Designing a nanobody against an ABM domain-containing protein

The target, an ABM domain-containing protein from Actinomycetota (possibly one domain of it): MGSAFVVRYQTTQESAGENEKLVEAVFAELAREQPGGLSYASFKLDDGVSFVHVGVVEGDGNPLAASAAFHEFQRGIRERAPEGPVPSGATLIGSYGFSSDHNGNERQETDR

The starting nanobody: EVQLVESGGGVVQPGRSLRLSCAASGFTISDYEMHWVRQAPGKGLEWIGNINTGGRISYNPSLKSLVTISRDDSTNTLYLQMNSLRAEDTAIYYCAKGGTSSERPWAKLWNRYWGKGTLVTVSS

The predicted pose of the binder on its target:
């Protein structure tokens, strides 16, 4: 059974740009490495400082735990977002329209 | 505020030993899982080991014979002793504050606190 999560946090105005670049680096790494077993998206809300990350992890591991870019992003998150991230467990009740990269890079994960 | 400051890194010759320290502030180190993790140039993170809230120590099996983790509760400091260092042990070494045993897996990943790391270069 996969795990779903929703994480919300708010950066200072001064660090929102840095936070966005660190998040983009995570997605650049994911696009390059194409790990299986993760569906993941990040949003910057229209206030320019609030961020929401959503994800579903299937199987026996979370690919973000092995991501150097994710750990670089997460390492400084409390300096950028003094209240810290607020993670919540979740149940995926539906999805539609998110991109996927399921060409030949699903060898550890067969999909649904 | 939670802070972790690693120290003791530097350039060492192969075959030598090195002890790294992680001074913690803003929390009591014995109340949390504490981890050592390293990242070699161009590689992903490699977990070295941890010490749990109950004081039990676990190691990455591939490193178990080379490292010893210990904790001094009176100084709120975590230690990593590394012996017989090799060039492949060149890495940035981080300590990380984990969670308690009751935290959910998704919270642990997002709620970690990390030090800035200390660089160890093993070079002849």
């Amino acid at each position: 059974m996969g795990s779903a999560f929703v994480v919300r946090y708010q950066t200072t105005q001064e660090s929102a740009g840095e936070n966005e670049k660190l998040v983009e680096a995570v997605f650049a790494e994911l696009a390059r490495e194409q790990p299986g077993g993760l569906s993941y998206a990040s949003f910057k809300l229209d206030d320019g400082v609030s961020f929401v990350h959503v994800g579903v992890v299937e199987g026996d591991g979370n690919p973000l735990a092995a991501s150097a870019a994710f750990h670089e992003f997460q390492r400084g998150i409390r300096e950028r977002a003094p209240e810290g991230p607020v993670p919540s467990g979740a149940t995926l009740i539906g999805s539609y329209g998110f991109s996927s990269d399921h060409n030949g890079n699903e060898r550890q994960e067969t999909d649904r | 505020e939670v802070q972790l400051v690693e120290s003791g890194g530097g350039v060492v010759q192969p075959g030598r030993s090195l002890r790294l320290s992680c001074a913690a502030s803003g929390f009591t180190i014995s109340d949390y899982e504490m981890h050592w993790v390293r990242q070699a140039p161009g590689k992903g993170l490699e977990w070295i080991g941890n010490i749990n809230t109950g004081g039990r120590i676990s190691y990455n099996p591939s490193l178990k014979s080379l490292v010893t983790i210990s904790r001094d509760d009176s100084t709120n400091t975590l230690y990593l002793q590394m012996n017989s260092l090799r060039a492949e042990d060149t890495a940035i070494y981080y300590c990380a504050k984990g969670g308690t045993s009751s935290e959910r897996p998704w919270a642990k990943l997002w709620n970690r606190y990390w030090g800035k790391g200390t660089l160890v270069t093993v070079s002849s």

Residues are numbered sequentially along each chain, not by an antibody scheme. The site combines target strands carrying Phe5, Val7, His53 and Pro87 to Gly89 with a largely helical stretch from Leu64 to Arg78. The binder's CDR3 loop covers the nonpolar surface with Trp106, Leu109 and Trp110, while its framework meets target His71, Gln74 and Arg75. Every structure and effect on binding described here comes from computation, not experiment.

Trial 1. Trp106Ser, in CDR3, is predicted to be harmful. The tryptophan lies across target Phe5, Pro87, Ser88 and Gly89, whereas the serine variant has no reliable pose. A small polar side chain probably leaves this patch uncovered, and the starting design stays.

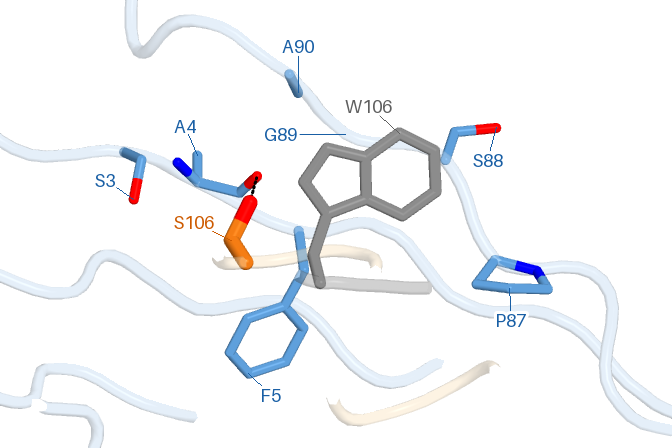
Trp106Ser, with the old side chain gray, the new one orange and target residues, including Phe5 and Pro87, blue. In every panel, a dashed line is a polar contact in that particular model; some don't hold up in repeat predictions, and the text doesn't count them.

Trial 2. Trp106His, Trp110Phe and Asn111Tyr together are inferior by the score and are dropped. Binder Asn111 only grazes the target, but Trp110 fills a pocket that includes target Phe5, Val7, His53, Phe70 and Phe73. The variant cannot be placed with confidence. Shrinking both tryptophans may remove too much nonpolar surface, though no single mutation can be blamed.

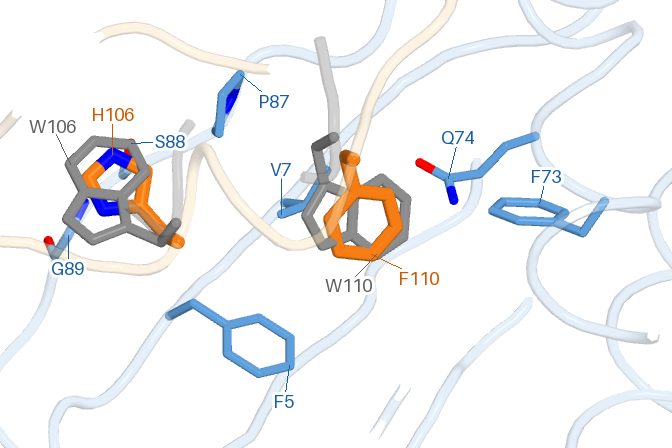
Trp110Phe and Trp106His near target Phe5, Val7, Phe73 and Pro87.

Trial 3. Ala107Leu is predicted to be harmless, with no clear gain. Alanine just brushes target Pro87, and the longer leucine rests against its ring. The pairing is chemically reasonable but appears to add little here, so it is not kept.

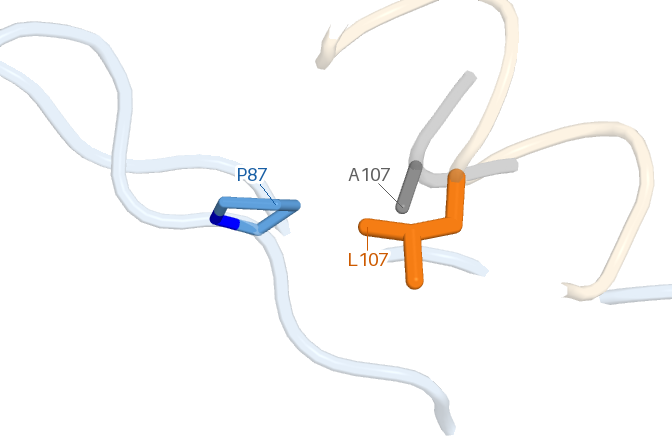
Ala107Leu beside target Pro87.

Trial 4. Leu109Met leaves the score about level and is set aside. Methionine keeps target Leu64 and Phe70 and exchanges Ala65 for Phe5 and Leu38. Binder Tyr113 and Trp114 lose their hydrogen bonds to target Arg78 and Gln74, which may offset the new packing.

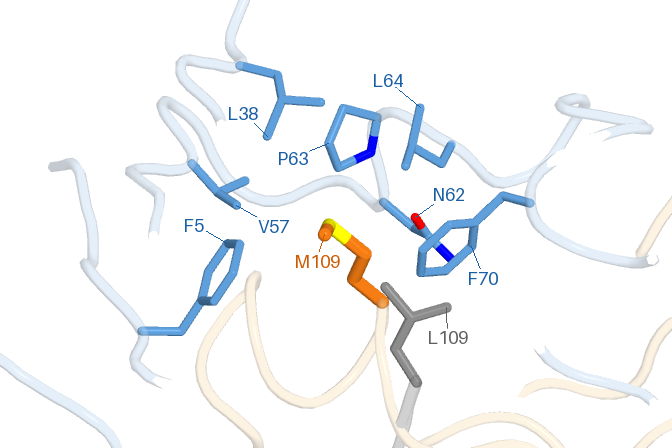
Leu109Met among target Phe5, Leu38, Leu64 and Phe70.

Trial 5. Asn111Ile is predicted to be tolerated but does not displace the starting design. Where asparagine makes only glancing contact, isoleucine hydrogen-bonds to target Gln74 through its backbone, an interaction that needs no polar side chain. Binder Gln39 gains a bond to target Arg75 while binder Trp114 loses its bond to Gln74, suggesting an even trade.

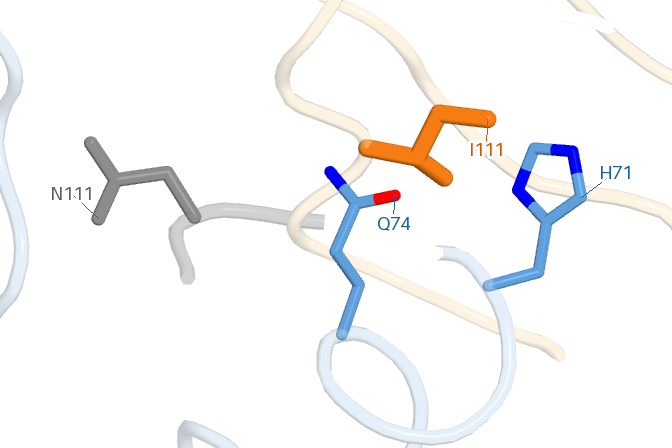
Asn111Ile near target His71 and Gln74, with the old binder laid onto the new pose.

Trial 6. With Asn111Glu, Arg112Asn and Tyr113Trp, the nanobody is predicted to bind about as well as before. Binder Glu111 stays peripheral, and the backbone hydrogen bond at 112 moves from target Gln74 to Arg78. The new Trp113 lies against Arg78 but lacks the tyrosine's hydrogen bond. None of these mutations is retained.

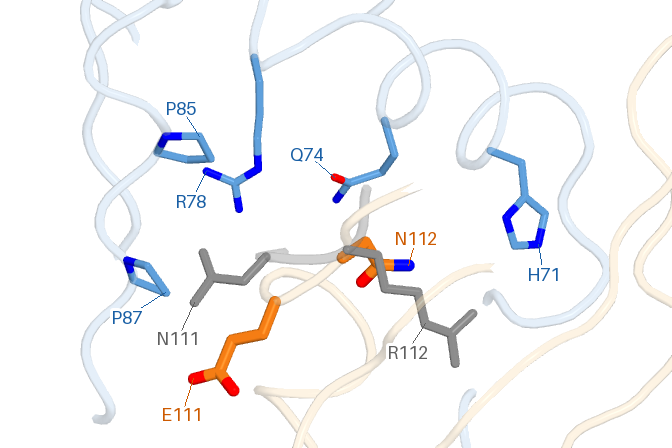
Arg112Asn and Asn111Glu near target Gln74, Arg78 and Pro87.

Trial 7. Arg104Asn, Ala107Leu and Arg112Asp bring a large predicted gain, making this the best design so far. The pose shifts. Binder position 104, previously without a steady partner, meets target Phe5, and the leucine reaches target Val7, Pro85 and Pro87. The backbone at 112 bonds to target Arg78 instead of Gln74, and a negative side chain plausibly suits that positive neighbor better than arginine does. Binder Trp106 leaves target Pro87 and Ser88 for the aromatic pocket, while the framework gains contacts with target Arg75 and Ala65. Since Ala107Leu alone is neutral, the credit goes to the combination.

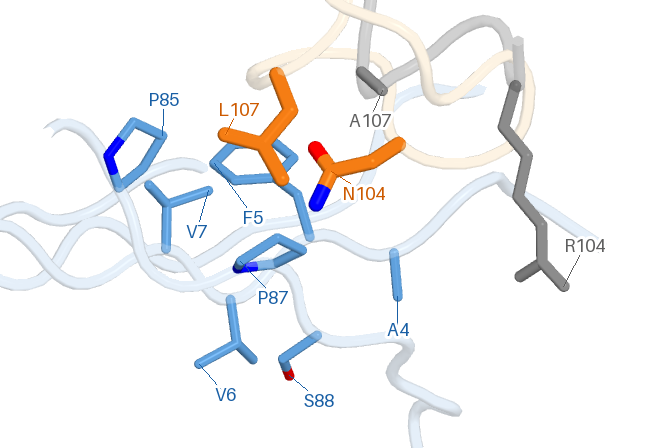
Ala107Leu and Arg104Asn with target Phe5, Val7, Pro85 and Pro87.

Trial 8. Leu109Val is predicted to be very damaging and is rejected. Valine still touches target Leu64, Ala65 and Phe70, but the backbone hydrogen bond to target Gln74 disappears. Binder Trp110 also loses target Tyr9 and Ala81. The shorter side chain, branched close to the backbone, may change how the loop sits.

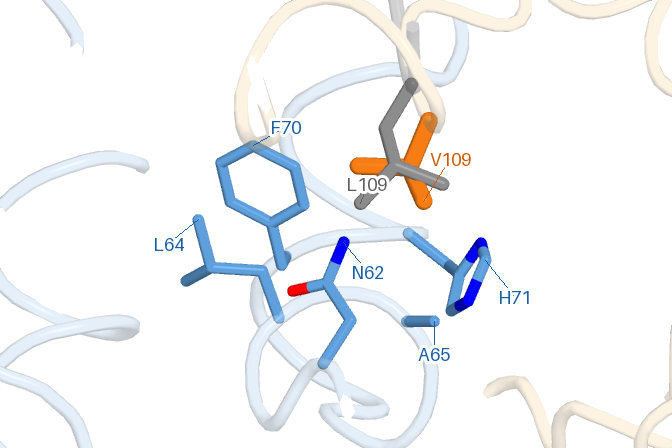
Leu109Val against target Leu64, Ala65 and Phe70.

Trial 9. Trp106Gly is superior by the score and joins the best design so far. The tryptophan sits among target residues including Val7, His53, Phe70 and Phe73 and hydrogen-bonds to Tyr40, whereas glycine hardly meets the target. With glycine present, however, binder Trp110 occupies that pocket, Asn104 bonds to the backbone of target Ala4, and binder Tyr94 bonds to target Arg75. Less bulk and a freer backbone may let the loop settle. Binder Leu107 now covers the patch originally held by Trp106, which may explain the contrast with trial 1, where position 107 is only alanine.

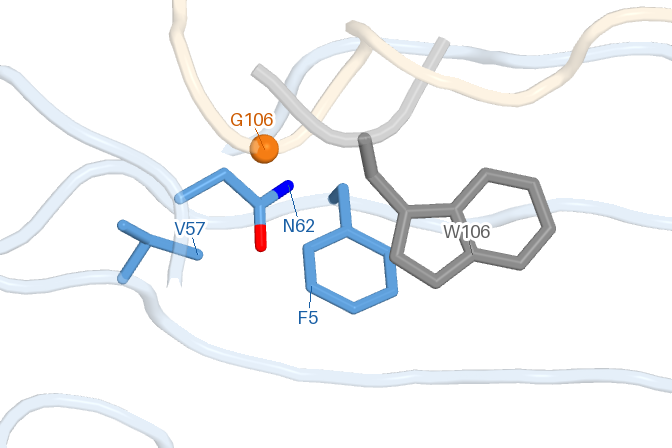
Trp106Gly near target Phe5, Val57 and Asn62, with the old binder laid onto the new pose.

Trial 10. Combining Asn104Arg, Leu107Glu and Trp110Phe gives a large predicted loss, so all are discarded. Arginine bonds to the target backbone at Ala90 instead of Ala4. Glutamate bonds to the backbone of target Gly89 but gives up Phe5 and Pro87, nonpolar partners poorly suited to a charge. Phenylalanine stays in the pocket but loses target Gln74. Reduced nonpolar coverage is a plausible cause, though the effects cannot be separated.

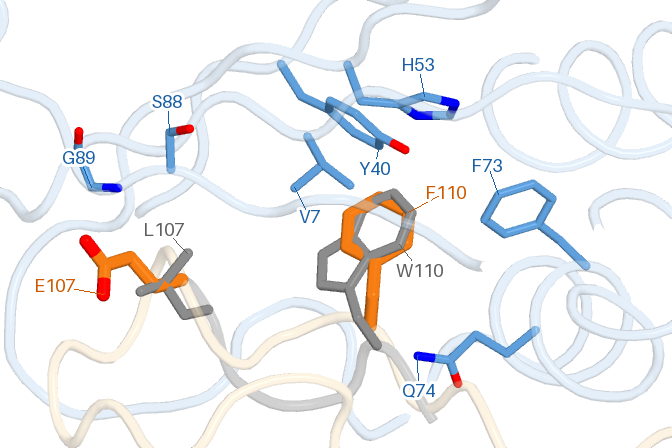
Trp110Phe and Leu107Glu with target Val7, His53, Phe73, Ser88 and Gly89.

Trial 11. Leu109Val, now in the loop carrying Gly106, is predicted to bind worse, and leucine stays. Valine loses target Leu64 and gains a backbone bond to Gln74, while binder Trp110 and Asn111 lose their contacts with Gln74. The bond from position 109 vanishes in trial 8 and appears here, so disturbed packing around binder Trp110 is the more consistent explanation.

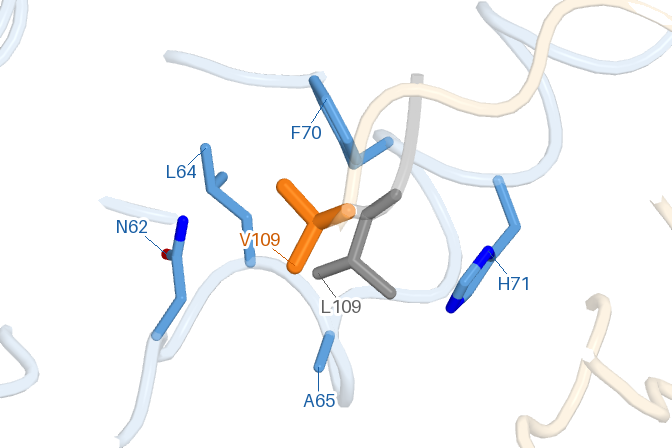
Leu109Val beside target Asn62, Leu64, Ala65 and Phe70.

Trial 12. Gly99Leu, early in CDR3, is predicted to be neutral and is not adopted. Glycine has no lasting contact, whereas leucine reaches target Pro85 and Pro87. Meanwhile binder Leu107 loses target Ser88 and Gly89, and binder Asp112 loses Pro85. Packing seems to be redistributed more than added.

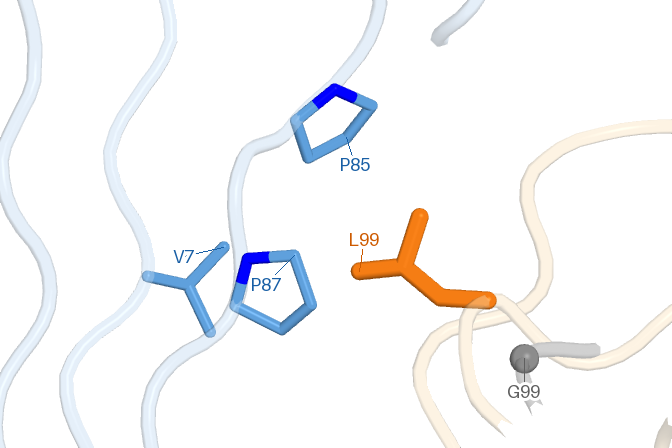
Gly99Leu near target Val7, Pro85 and Pro87.

Trial 13. Leu107Ser is far inferior by the score and is dropped. Leucine spans target Phe5, Pro87, Ser88 and Gly89, but serine retains only Pro87. Binder Asn104 also loses its bond to target Ala4, and binder Pro105 leaves target Val57 and Asp60. This single mutation suggests that nonpolar bulk at 107 now both covers the strands and supports the neighboring loop.

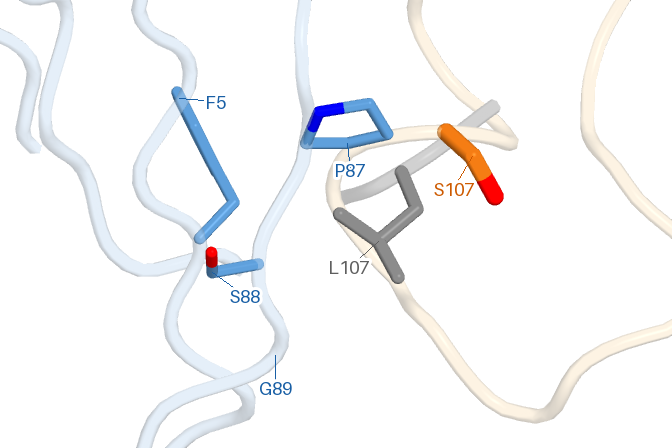
Leu107Ser over target Phe5, Pro87, Ser88 and Gly89.

Trial 14. Glu103Gly, Leu109Val and Asn111Lys are together predicted to be very harmful and are not kept. Position 103 makes little contact either way, and valine retains the leucine's partners. Lysine exchanges the backbone bond to target Gln74 for contact with Pro87, and binder Trp47 loses target Ala65. Valine is unfavorable alone, but these modest contact changes do not explain the size of the loss.

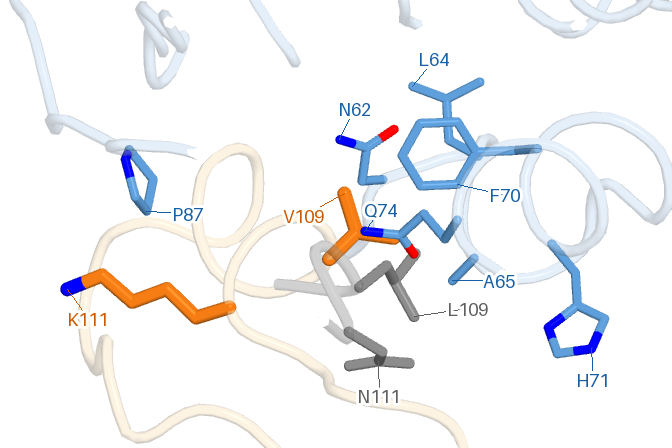
Leu109Val and Asn111Lys with target Leu64, Phe70, Gln74 and Pro87.

Trial 15. A variant with Asn104Arg, Gly106Trp and Leu109Pro is predicted to bind much worse and is rejected. It has no dependable pose, so the fate of the bond to target Ala4 and the packing around target Leu64 and Phe70 is unknown. Proline restricts the backbone and tryptophan restores bulk, which together may distort the loop.

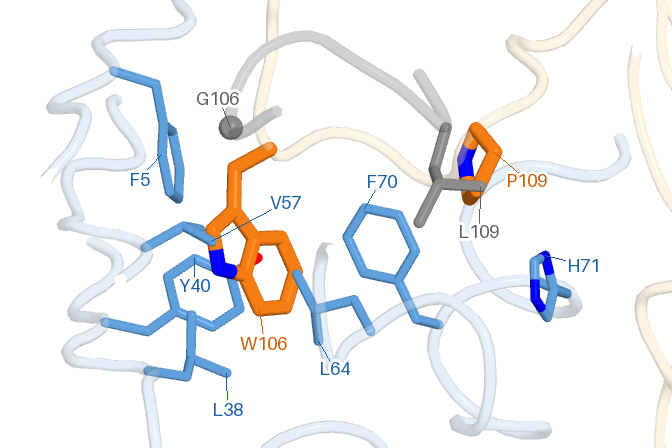
Gly106Trp and Leu109Pro near target Phe5, Tyr40, Leu64 and Phe70, with the variant laid onto the earlier design's pose.

Trial 16. Trp110Thr, Asp112Met and Tyr113Glu produce a large predicted loss, leaving the best design so far unchanged. Before mutation, binder Asp112 forms a salt bridge with target Arg78, and binder Tyr113 lies against and hydrogen-bonds to the same arginine. The variant's placement is uncertain. Methionine cannot form that salt bridge and threonine is probably too small for the aromatic pocket, but their shares of the loss are unknown.

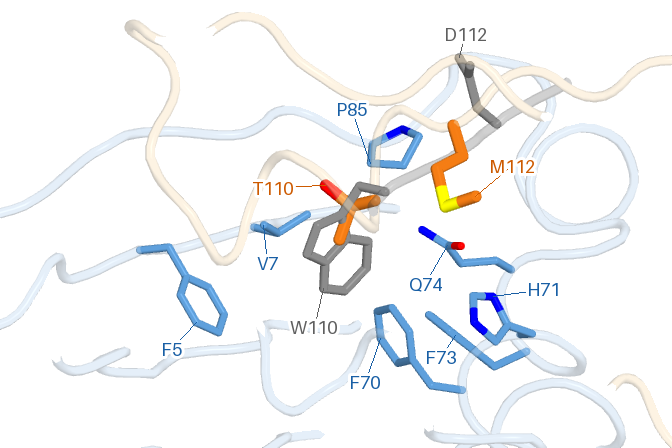
Trp110Thr and Asp112Met near target Val7, Phe70, Phe73 and Pro85.

Trial 17. Asn104Thr, Trp110Asn and Asn111Ser are predicted to be severely damaging and are discarded. The original residues supply hydrogen bonds to target Ala4 and Gln74 as well as the pocket packing, and no trustworthy pose emerges without them. As in trial 16, a small polar residue at 110 is a likely contributor, though it is not tested alone.

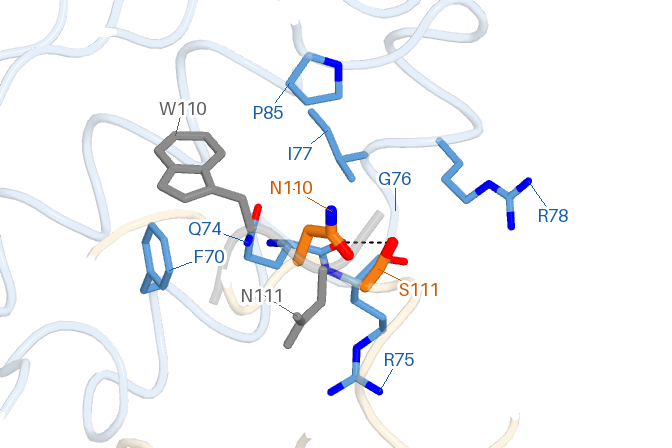
Trp110Asn and Asn111Ser near target Phe70, Gln74, Ile77 and Arg78.

Trial 18. Asp31Ser, in CDR1, is predicted to be harmless but offers no advantage and is not carried forward. Neither residue holds a contact with the target, which fits a position outside the interface.

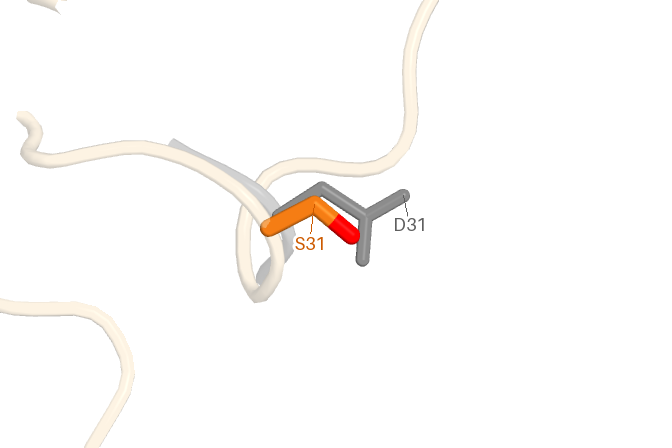
Asp31Ser, with no target residue close enough to be drawn.

The best design overall comes from trial 9, carries Arg104Asn, Trp106Gly, Ala107Leu and Arg112Asp, and is predicted to bind far better than the start, with a confidently modelled interface: EVQLVESGGGVVQPGRSLRLSCAASGFTISDYEMHWVRQAPGKGLEWIGNINTGGRISYNPSLKSLVTISRDDSTNTLYLQMNSLRAEDTAIYYCAKGGTSSENPGLKLWNDYWGKGTLVTVSS

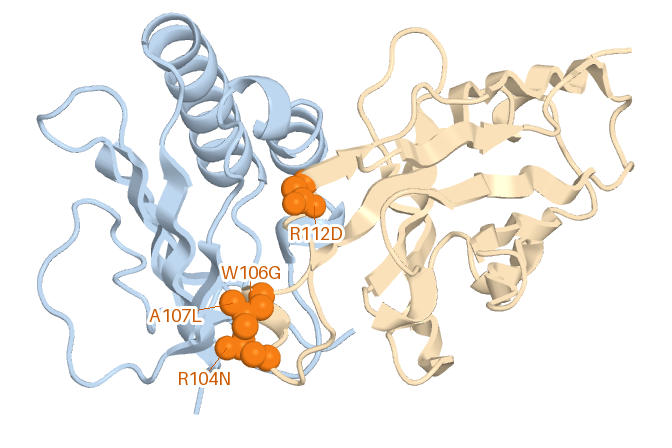
The final complex, with the target pale blue, the binder pale orange and side chains that differ from the start as orange spheres.

For this target, the predictions favor a CDR3 with well-placed nonpolar side chains: Leu107 over target Phe5 and Pro87 to Gly89, Leu109 against target Leu64, Ala65 and Phe70, and a large aromatic, Trp110, in the pocket of target Val7, His53, Phe70 and Phe73. Once the mutations of trial 7 are present, glycine is favored over tryptophan at binder position 106.

Around this core, the favored design pairs binder Asn104 with the backbone of target Ala4, and binder Asp112 and Tyr113 with target Arg78. Framework Gln39 and Tyr94 hydrogen-bond to target Arg75, while framework Leu45, Trp47 and Trp114 lie against target His71. The preferences at 104, 110, 112 and 113 rest on combined mutations, and the framework roles on modelled contacts alone. The predictions argue against a small polar or charged residue at 107, valine at 109, shrinking 110, and stripping bulk from 106 before another side chain can cover the target's strands.